Target, integration host factor subunit beta from Planctomycetia: MTKQDIVRALCERLDMPKAQAQQVVQTTFDALIDSLVQEGRVELRNFGVFQIKQRQGRTARNPRTGEAVHVEPRSSVSFKPGKEMEDRVRQLDKPQVAQSTPSPKQPAAQFGHAPPNTASEPGYS

Starting design, a 65-residue minibinder: PSSRYDALVKYSENPELMSIAMAIGALLMLADEMEKNGEDSTAVKALADELKDKYIEEVEKIYNQ

This is the structural model for those sequences.
């Protein structure tokens, strides 16, 4: 899923000029990132929480030379799903005939990057 | 992971799942901004909801590997 996929959807669903859709998408992603950086977390109602996780720096040894190598602290983004996402997943845990492997017929094939439909038609649920 | 819920939490750092989650997050923030401006957010919220289903489908694929 890319910014360009979202731009395309906005053009089609909102009848928005492409240049405007590109600006809106870029600005919105930047705002999400800025909020994450400034507050360390972003909570989105009925979806979940994005968080910055801090990975501590440490000193490691080069196994060939024994020389100390500093591994710098790193930040990463994690996502914790909320209750609505949990509920959707629990519906998949219910027993169903002939759907254990693979998943329901072609949801990925109509939606994945390999099949022709999935990058451009998310409305096919 | 012992359940699909545990998979949902565990795989949240997966790059493809993070990409979808960030897209949903951006759309939900856009919908909120549109509502503040008095604009109709229905299509944006519908797209976000569709991507939530796509997110779950990707979790299911990883869980069933």

The site was largely hydrophobic. The binder's second helix lay against target L32, L44, F47, F50 and F79, while its first and third helices met the target helix bearing M85, V89 and L92. Target R13, E84, R88 and D93 supplied salt bridges. All structures here, and all gains, losses and ties, were computed rather than measured.

## Step 1: R4I and E57D

This pair left predicted binding about the same. Binder I4 packed against target V89, giving up arginine's contact with L92 and salt bridge to D93, which suggested that the bridge was dispensable. Binder position 57 made no steady contact either way. Neither mutation was kept.

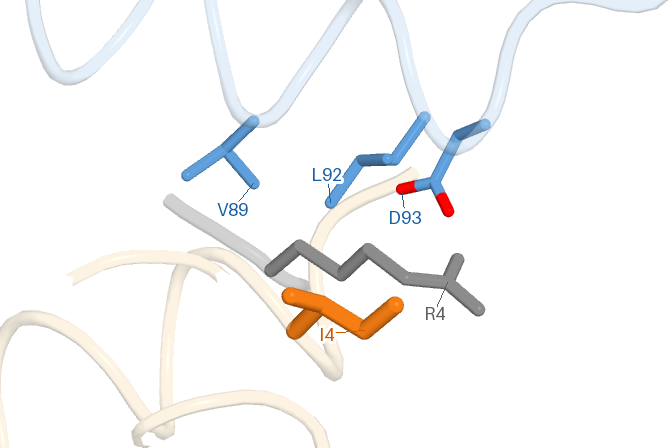
R4I beside target V89, L92 and D93, with the old side chain gray, the new one orange and target residues blue. Throughout, dashed lines are the polar contacts of just the one model drawn; some don't hold up in repeat predictions, and the text doesn't count them.

## Step 2: A23S and A43G

The prediction was essentially unchanged by A23S with A43G. Binder S23 touched target I6 as alanine had, while G43, lacking a side chain, almost lost target L14. The starting design stayed.

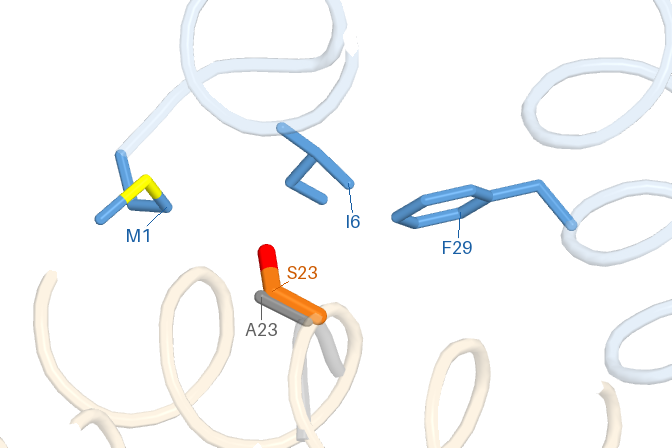
A23S near target M1, I6 and F29.

## Step 3: M18Y and K52Y

These tyrosines came out behind in the prediction. Binder Y18 held target V77 but lost F50 and S78. Binder Y52 hydrogen-bonded to the backbone of target M85 instead of N46, and could not replace lysine's salt bridge to E84.

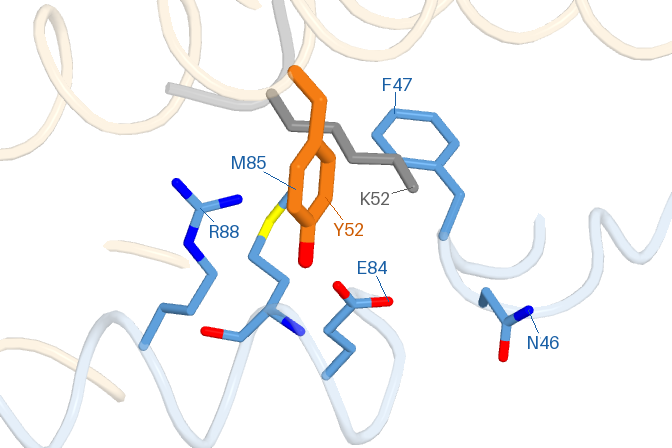
K52Y among target N46, F47, E84, M85 and R88.

## Step 4: M22F

M22F alone was predicted to be neutral and was not retained. The ring kept target L32 and F50 and also reached V77, so there appeared to be room for a larger hydrophobic group, but little reward.

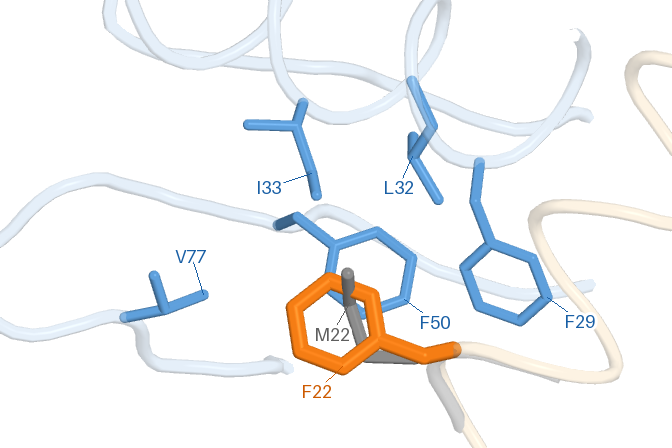
M22F with target L32, F50 and V77.

## Step 5: A23S and K61F

Together these gave a predicted gain and became part of the best design so far. Binder S23 still touched target I6, and position 61 had no steady contact before or after. Elsewhere, binder M18 gained target F79 and binder K54 lost target M1. These contacts did not explain the gain or single out either mutation.

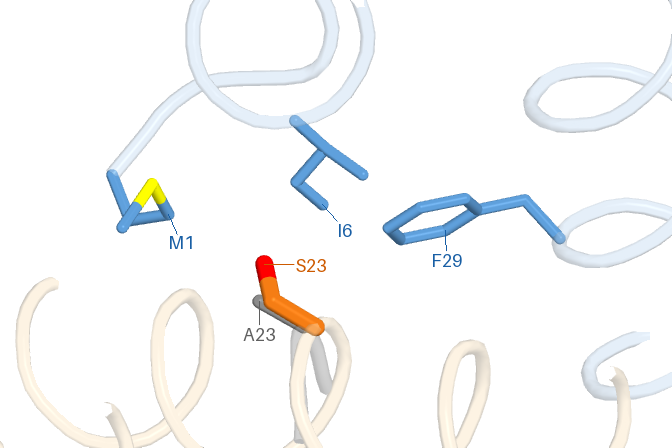
A23S beside target M1, I6 and F29.

## Step 6: S12N and M29F

This combination was expected to hurt. In the binder's loop, N12 kept the hydrogen bond to the backbone of target F79 but stopped packing against it. Binder F29 added target T28 to A31 and L32, while binder L8 lost target M85, perhaps reflecting a shifted fit.

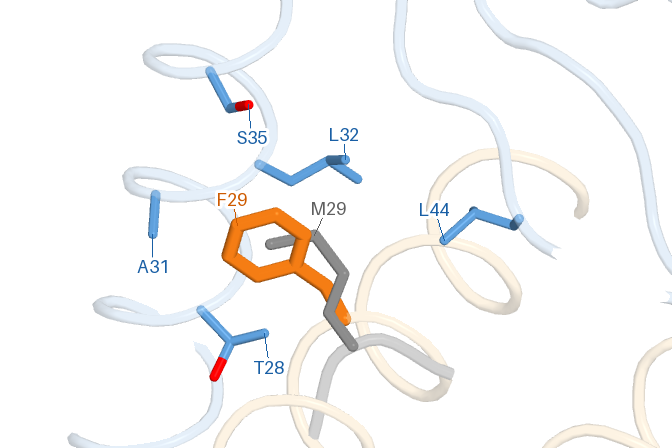
M29F against target T28, A31 and L32.

## Step 7: R4K and L51F

A predicted loss followed R4K with L51F. Binder K4 preserved the salt bridge to target D93 but lost the backbone hydrogen bond and the packing with L92. Binder F51 reached target I6 as well as M1, yet added contact did not make a better design.

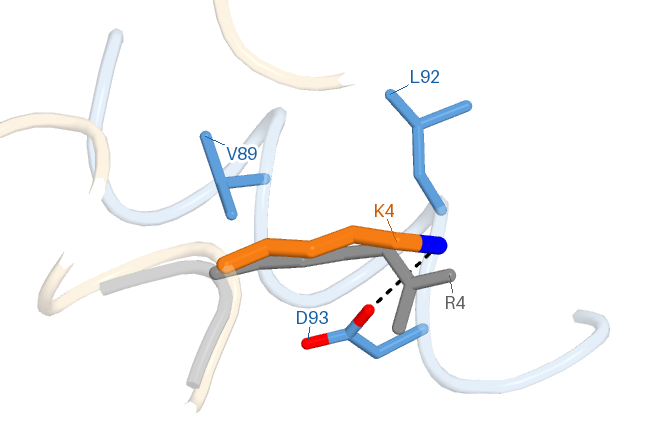
R4K near target V89, L92 and D93.

## Step 8: E13D and G25H

With these mutations the design was predicted to bind far worse. Binder G25 had only grazed target L32, L44, F47 and F50; histidine pressed against L32 and L44, plausibly crowding a hydrophobic spot with a polar ring. The shorter binder D13 also lost the salt bridge to target K53.

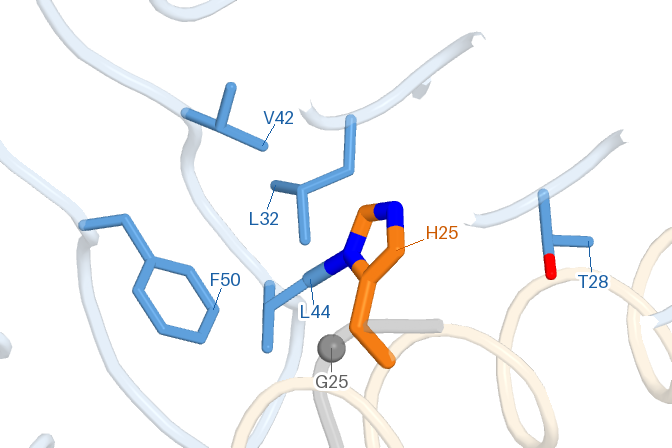
G25H facing target L32, L44 and F50.

## Step 9: L8R and K52I

This pair was predicted to impair binding. Binder L8 had nestled against target P81, M85 and V89, a nonpolar patch where charged arginine found no steady contact. Binder I52 kept lysine's packing but, without an amino group, lost the bonds to target N46 and E84.

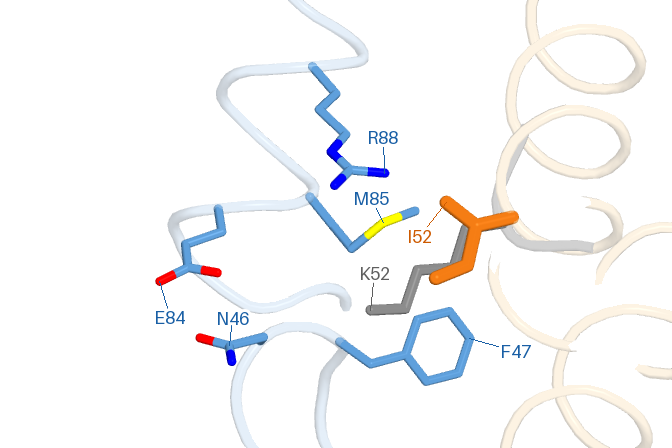
K52I among target N46, F47, E84, M85 and R88.

## Step 10: M22R and G25S

The result was a large predicted loss. Binder R22 gave up methionine's packing with target L32 and F50, probably because a charge suited that hydrophobic surface poorly. Binder S25, like histidine earlier, put a polar group against target L32 and L44.

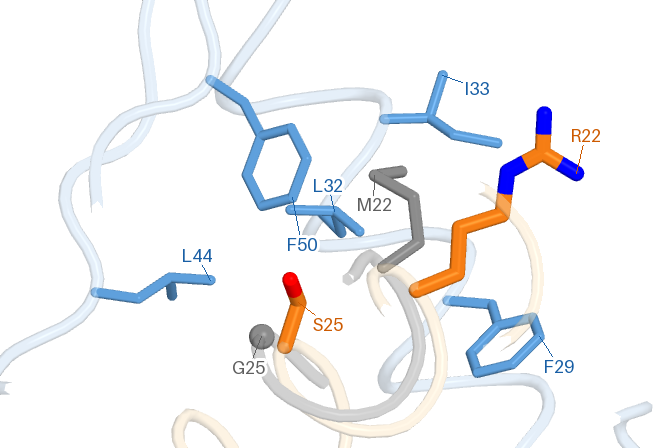
G25S and M22R near target F29, L32, L44 and F50.

## Step 11: L28F and I56D

These mutations came out far behind in the prediction. Binder D56 formed a salt bridge with target R88 but abandoned M85, V89 and L92, while binder D49 lost its own bridge to that arginine. Binder F28 kept target F47 and lost L44. Lost hydrophobic packing was a likely cause.

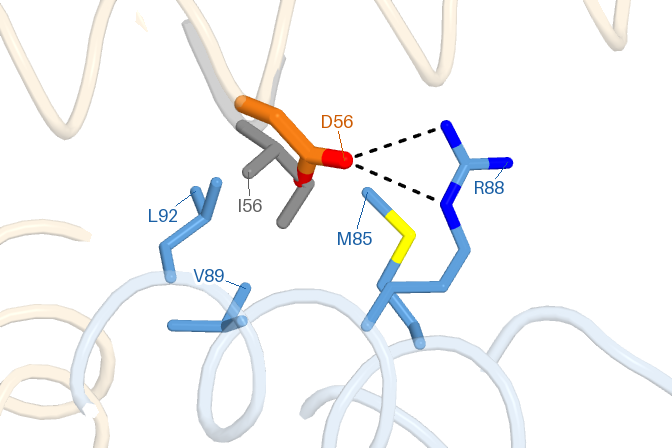
I56D beside target M85, R88, V89 and L92.

## Step 12: S23Q and I56L

Binding was predicted to worsen with this pair. Binder Q23 reached target T2 as well as I6. Binder L56 kept target M85 but exchanged V89 and L92 for R88, hinting that side-chain shape mattered here alongside hydrophobicity.

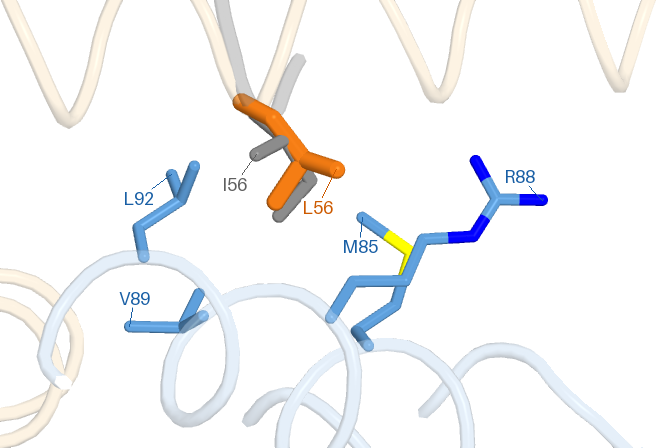
I56L beside target M85, R88, V89 and L92.

## Step 13: L8F and A46V

The two enlargements were expected to hurt. Binder F8 retained target P81, M85 and V89, and V46 scarcely reached target R13, like alanine. Elsewhere, binder S23 lost target I6 and binder I56 lost target V89, so extra bulk may have disturbed the fit.

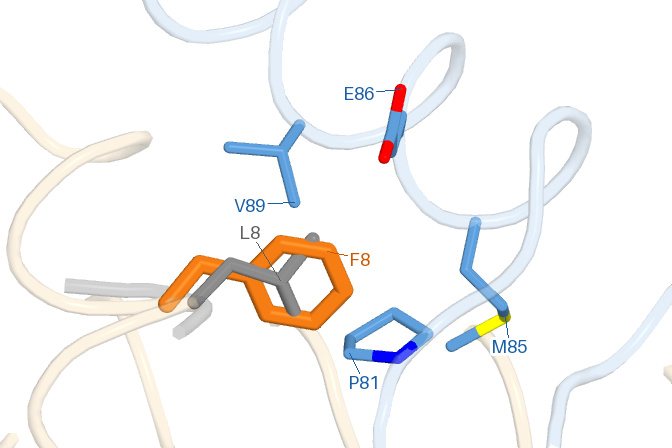
L8F against target P81, M85, E86 and V89.

## Step 14: S12M and K52D

S12M with K52D produced a large predicted loss. Binder D52 lost the bonds to target N46 and E84 and most of the packing with F47, M85 and R88. A short acid seemed a poor substitute for lysine's long, positive side chain. Binder M12 touched target F79 without serine's hydrogen bond.

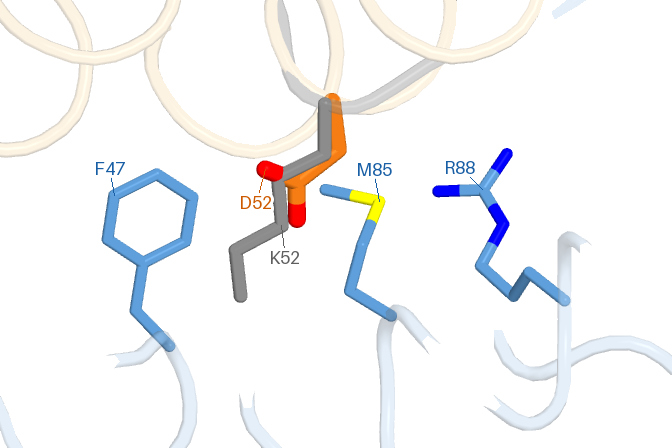
K52D near target F47, M85 and R88, with the old binder laid onto the new pose.

## Step 15: R4I and K52A

This design was predicted to bind worse. Of lysine's partners, binder A52 retained only target R88, while binder I4 touched target V89 and D93. Because R4I had been tolerated in step 1, shortening K52 was the likelier cause, though it was not tested alone.

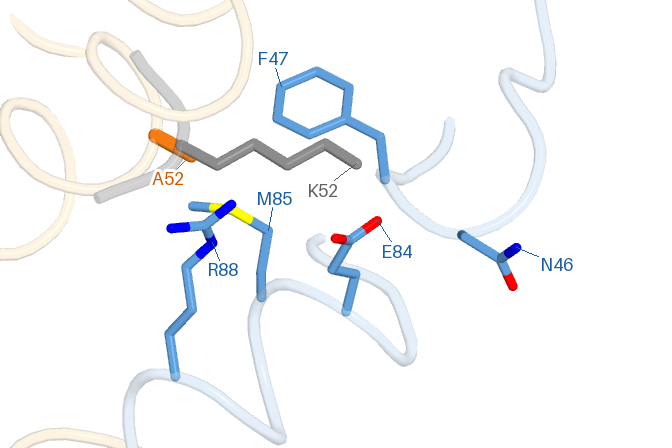
K52A among target N46, F47, E84, M85 and R88.

## Step 16: R4Y and E13N

The pair came out ahead in the prediction, and both mutations were carried forward. Binder Y4 preserved the packing with target L92 and D93 and the backbone hydrogen bond to D93. Binder N13 still touched target S78. The salt bridges to target D93 and K53 disappeared, so neither seemed essential, but the contacts left the gain unexplained.

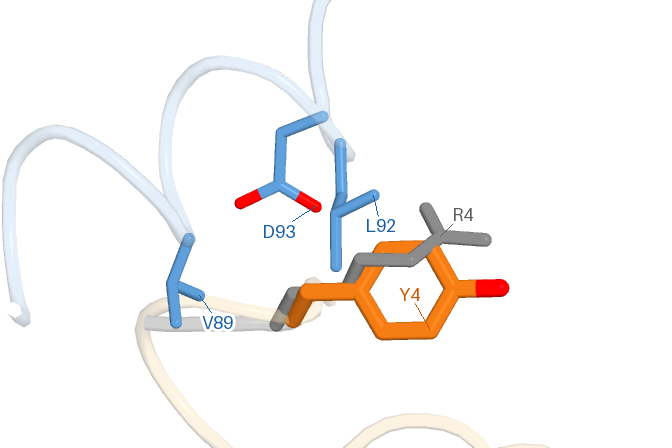
R4Y near target V89, L92 and D93.

## Step 17: M18W and M29Y

These aromatics were predicted to impair binding greatly. Binder W18 kept target F50, V77, S78 and F79, and binder Y29 added target T28. The contacts offered no clear explanation; rigid rings may have fitted less well than flexible methionines, consistent with steps 3 and 6.

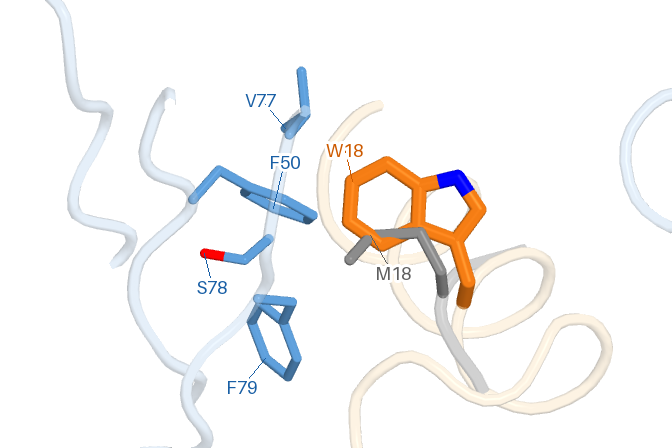
M18W against target F50, V77, S78 and F79.

## Step 18: Y4P and S12A

A large predicted loss accompanied these mutations. Binder P4 lost target L92 and the backbone hydrogen bond to D93, and neighboring binder Y5 lost contacts with target R90 and D93. Proline may have distorted the first helix's start. Binder A12 traded the hydrogen bond to target F79 for packing with P81.

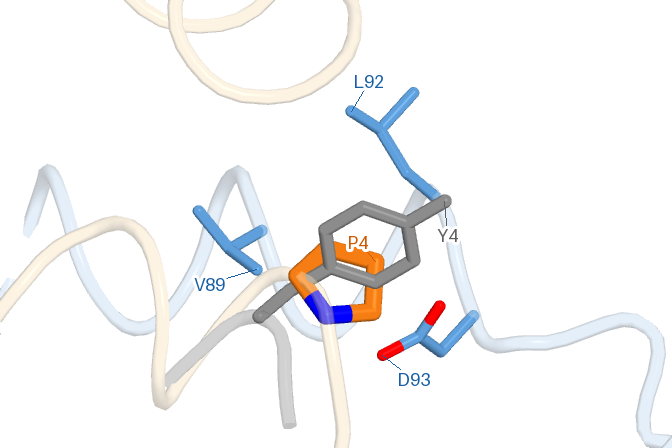
Y4P near target V89, L92 and D93.

## Step 19: S12R

On its own, S12R was predicted to improve binding, and it was kept. Binder R12 packed against target P81 and gave up the hydrogen bond to F79. Binder I56 exchanged target V89 for R88, and binder K52 lost its bridge to target E84. Alanine had also reached P81, so that contact alone did not clearly explain the gain.

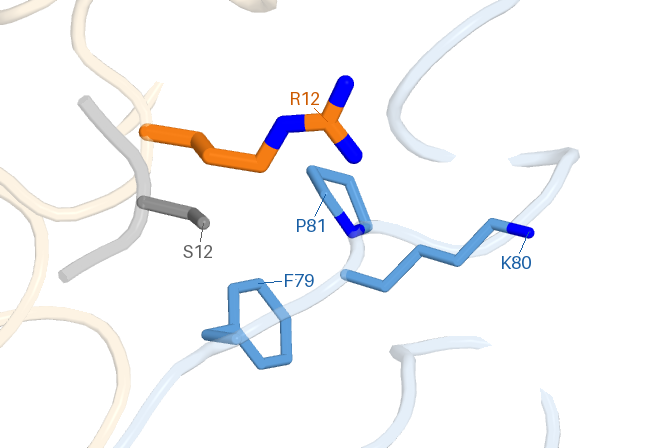
S12R beside target F79, K80 and P81.

## The final design

The best design overall carried R4Y, S12R, E13N, A23S and K61F: PSSYYDALVKYRNNPELMSIAMSIGALLMLADEMEKNGEDSTAVKALADELKDKYIEEVEFIYNQ

It was predicted to bind far better than the start, with a confidently modelled interface.

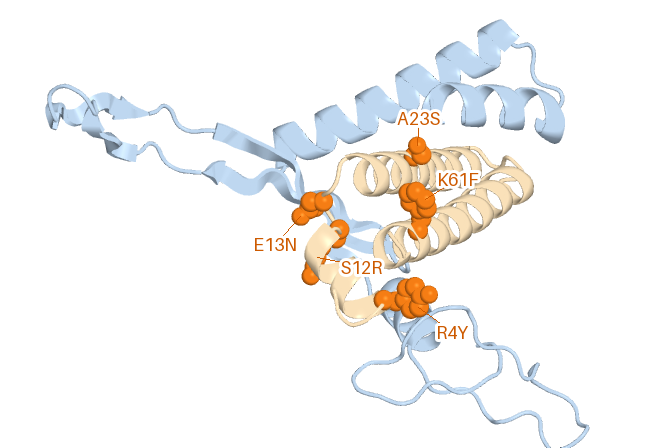
The final complex, with the target pale blue, the binder pale orange and side chains that differ from the start as orange spheres.

## What this target wants

The predictions favored a closely fitted hydrophobic interface, although paired mutations left most individual effects uncertain. On the binder's second helix, that meant methionines at 18 and 29, methionine or phenylalanine at 22, glycine at 25 and leucine at 28, covering the surface around target L32, L44 and F50. Binder L8 and I56 suited the patch from target P81 to L92. Lysine was favored at binder 52, where it lay along target F47 and M85 and bonded to the N46 backbone.

Toward the edges, the predictions favored arginine at binder 12, Y4 together with N13, and S23 together with F61, while several salt bridges were expendable. They argued against charges at binder 8, 22 or 56, polar side chains at 25, aromatic rings at 18 or 29, proline at 4, and replacing K52.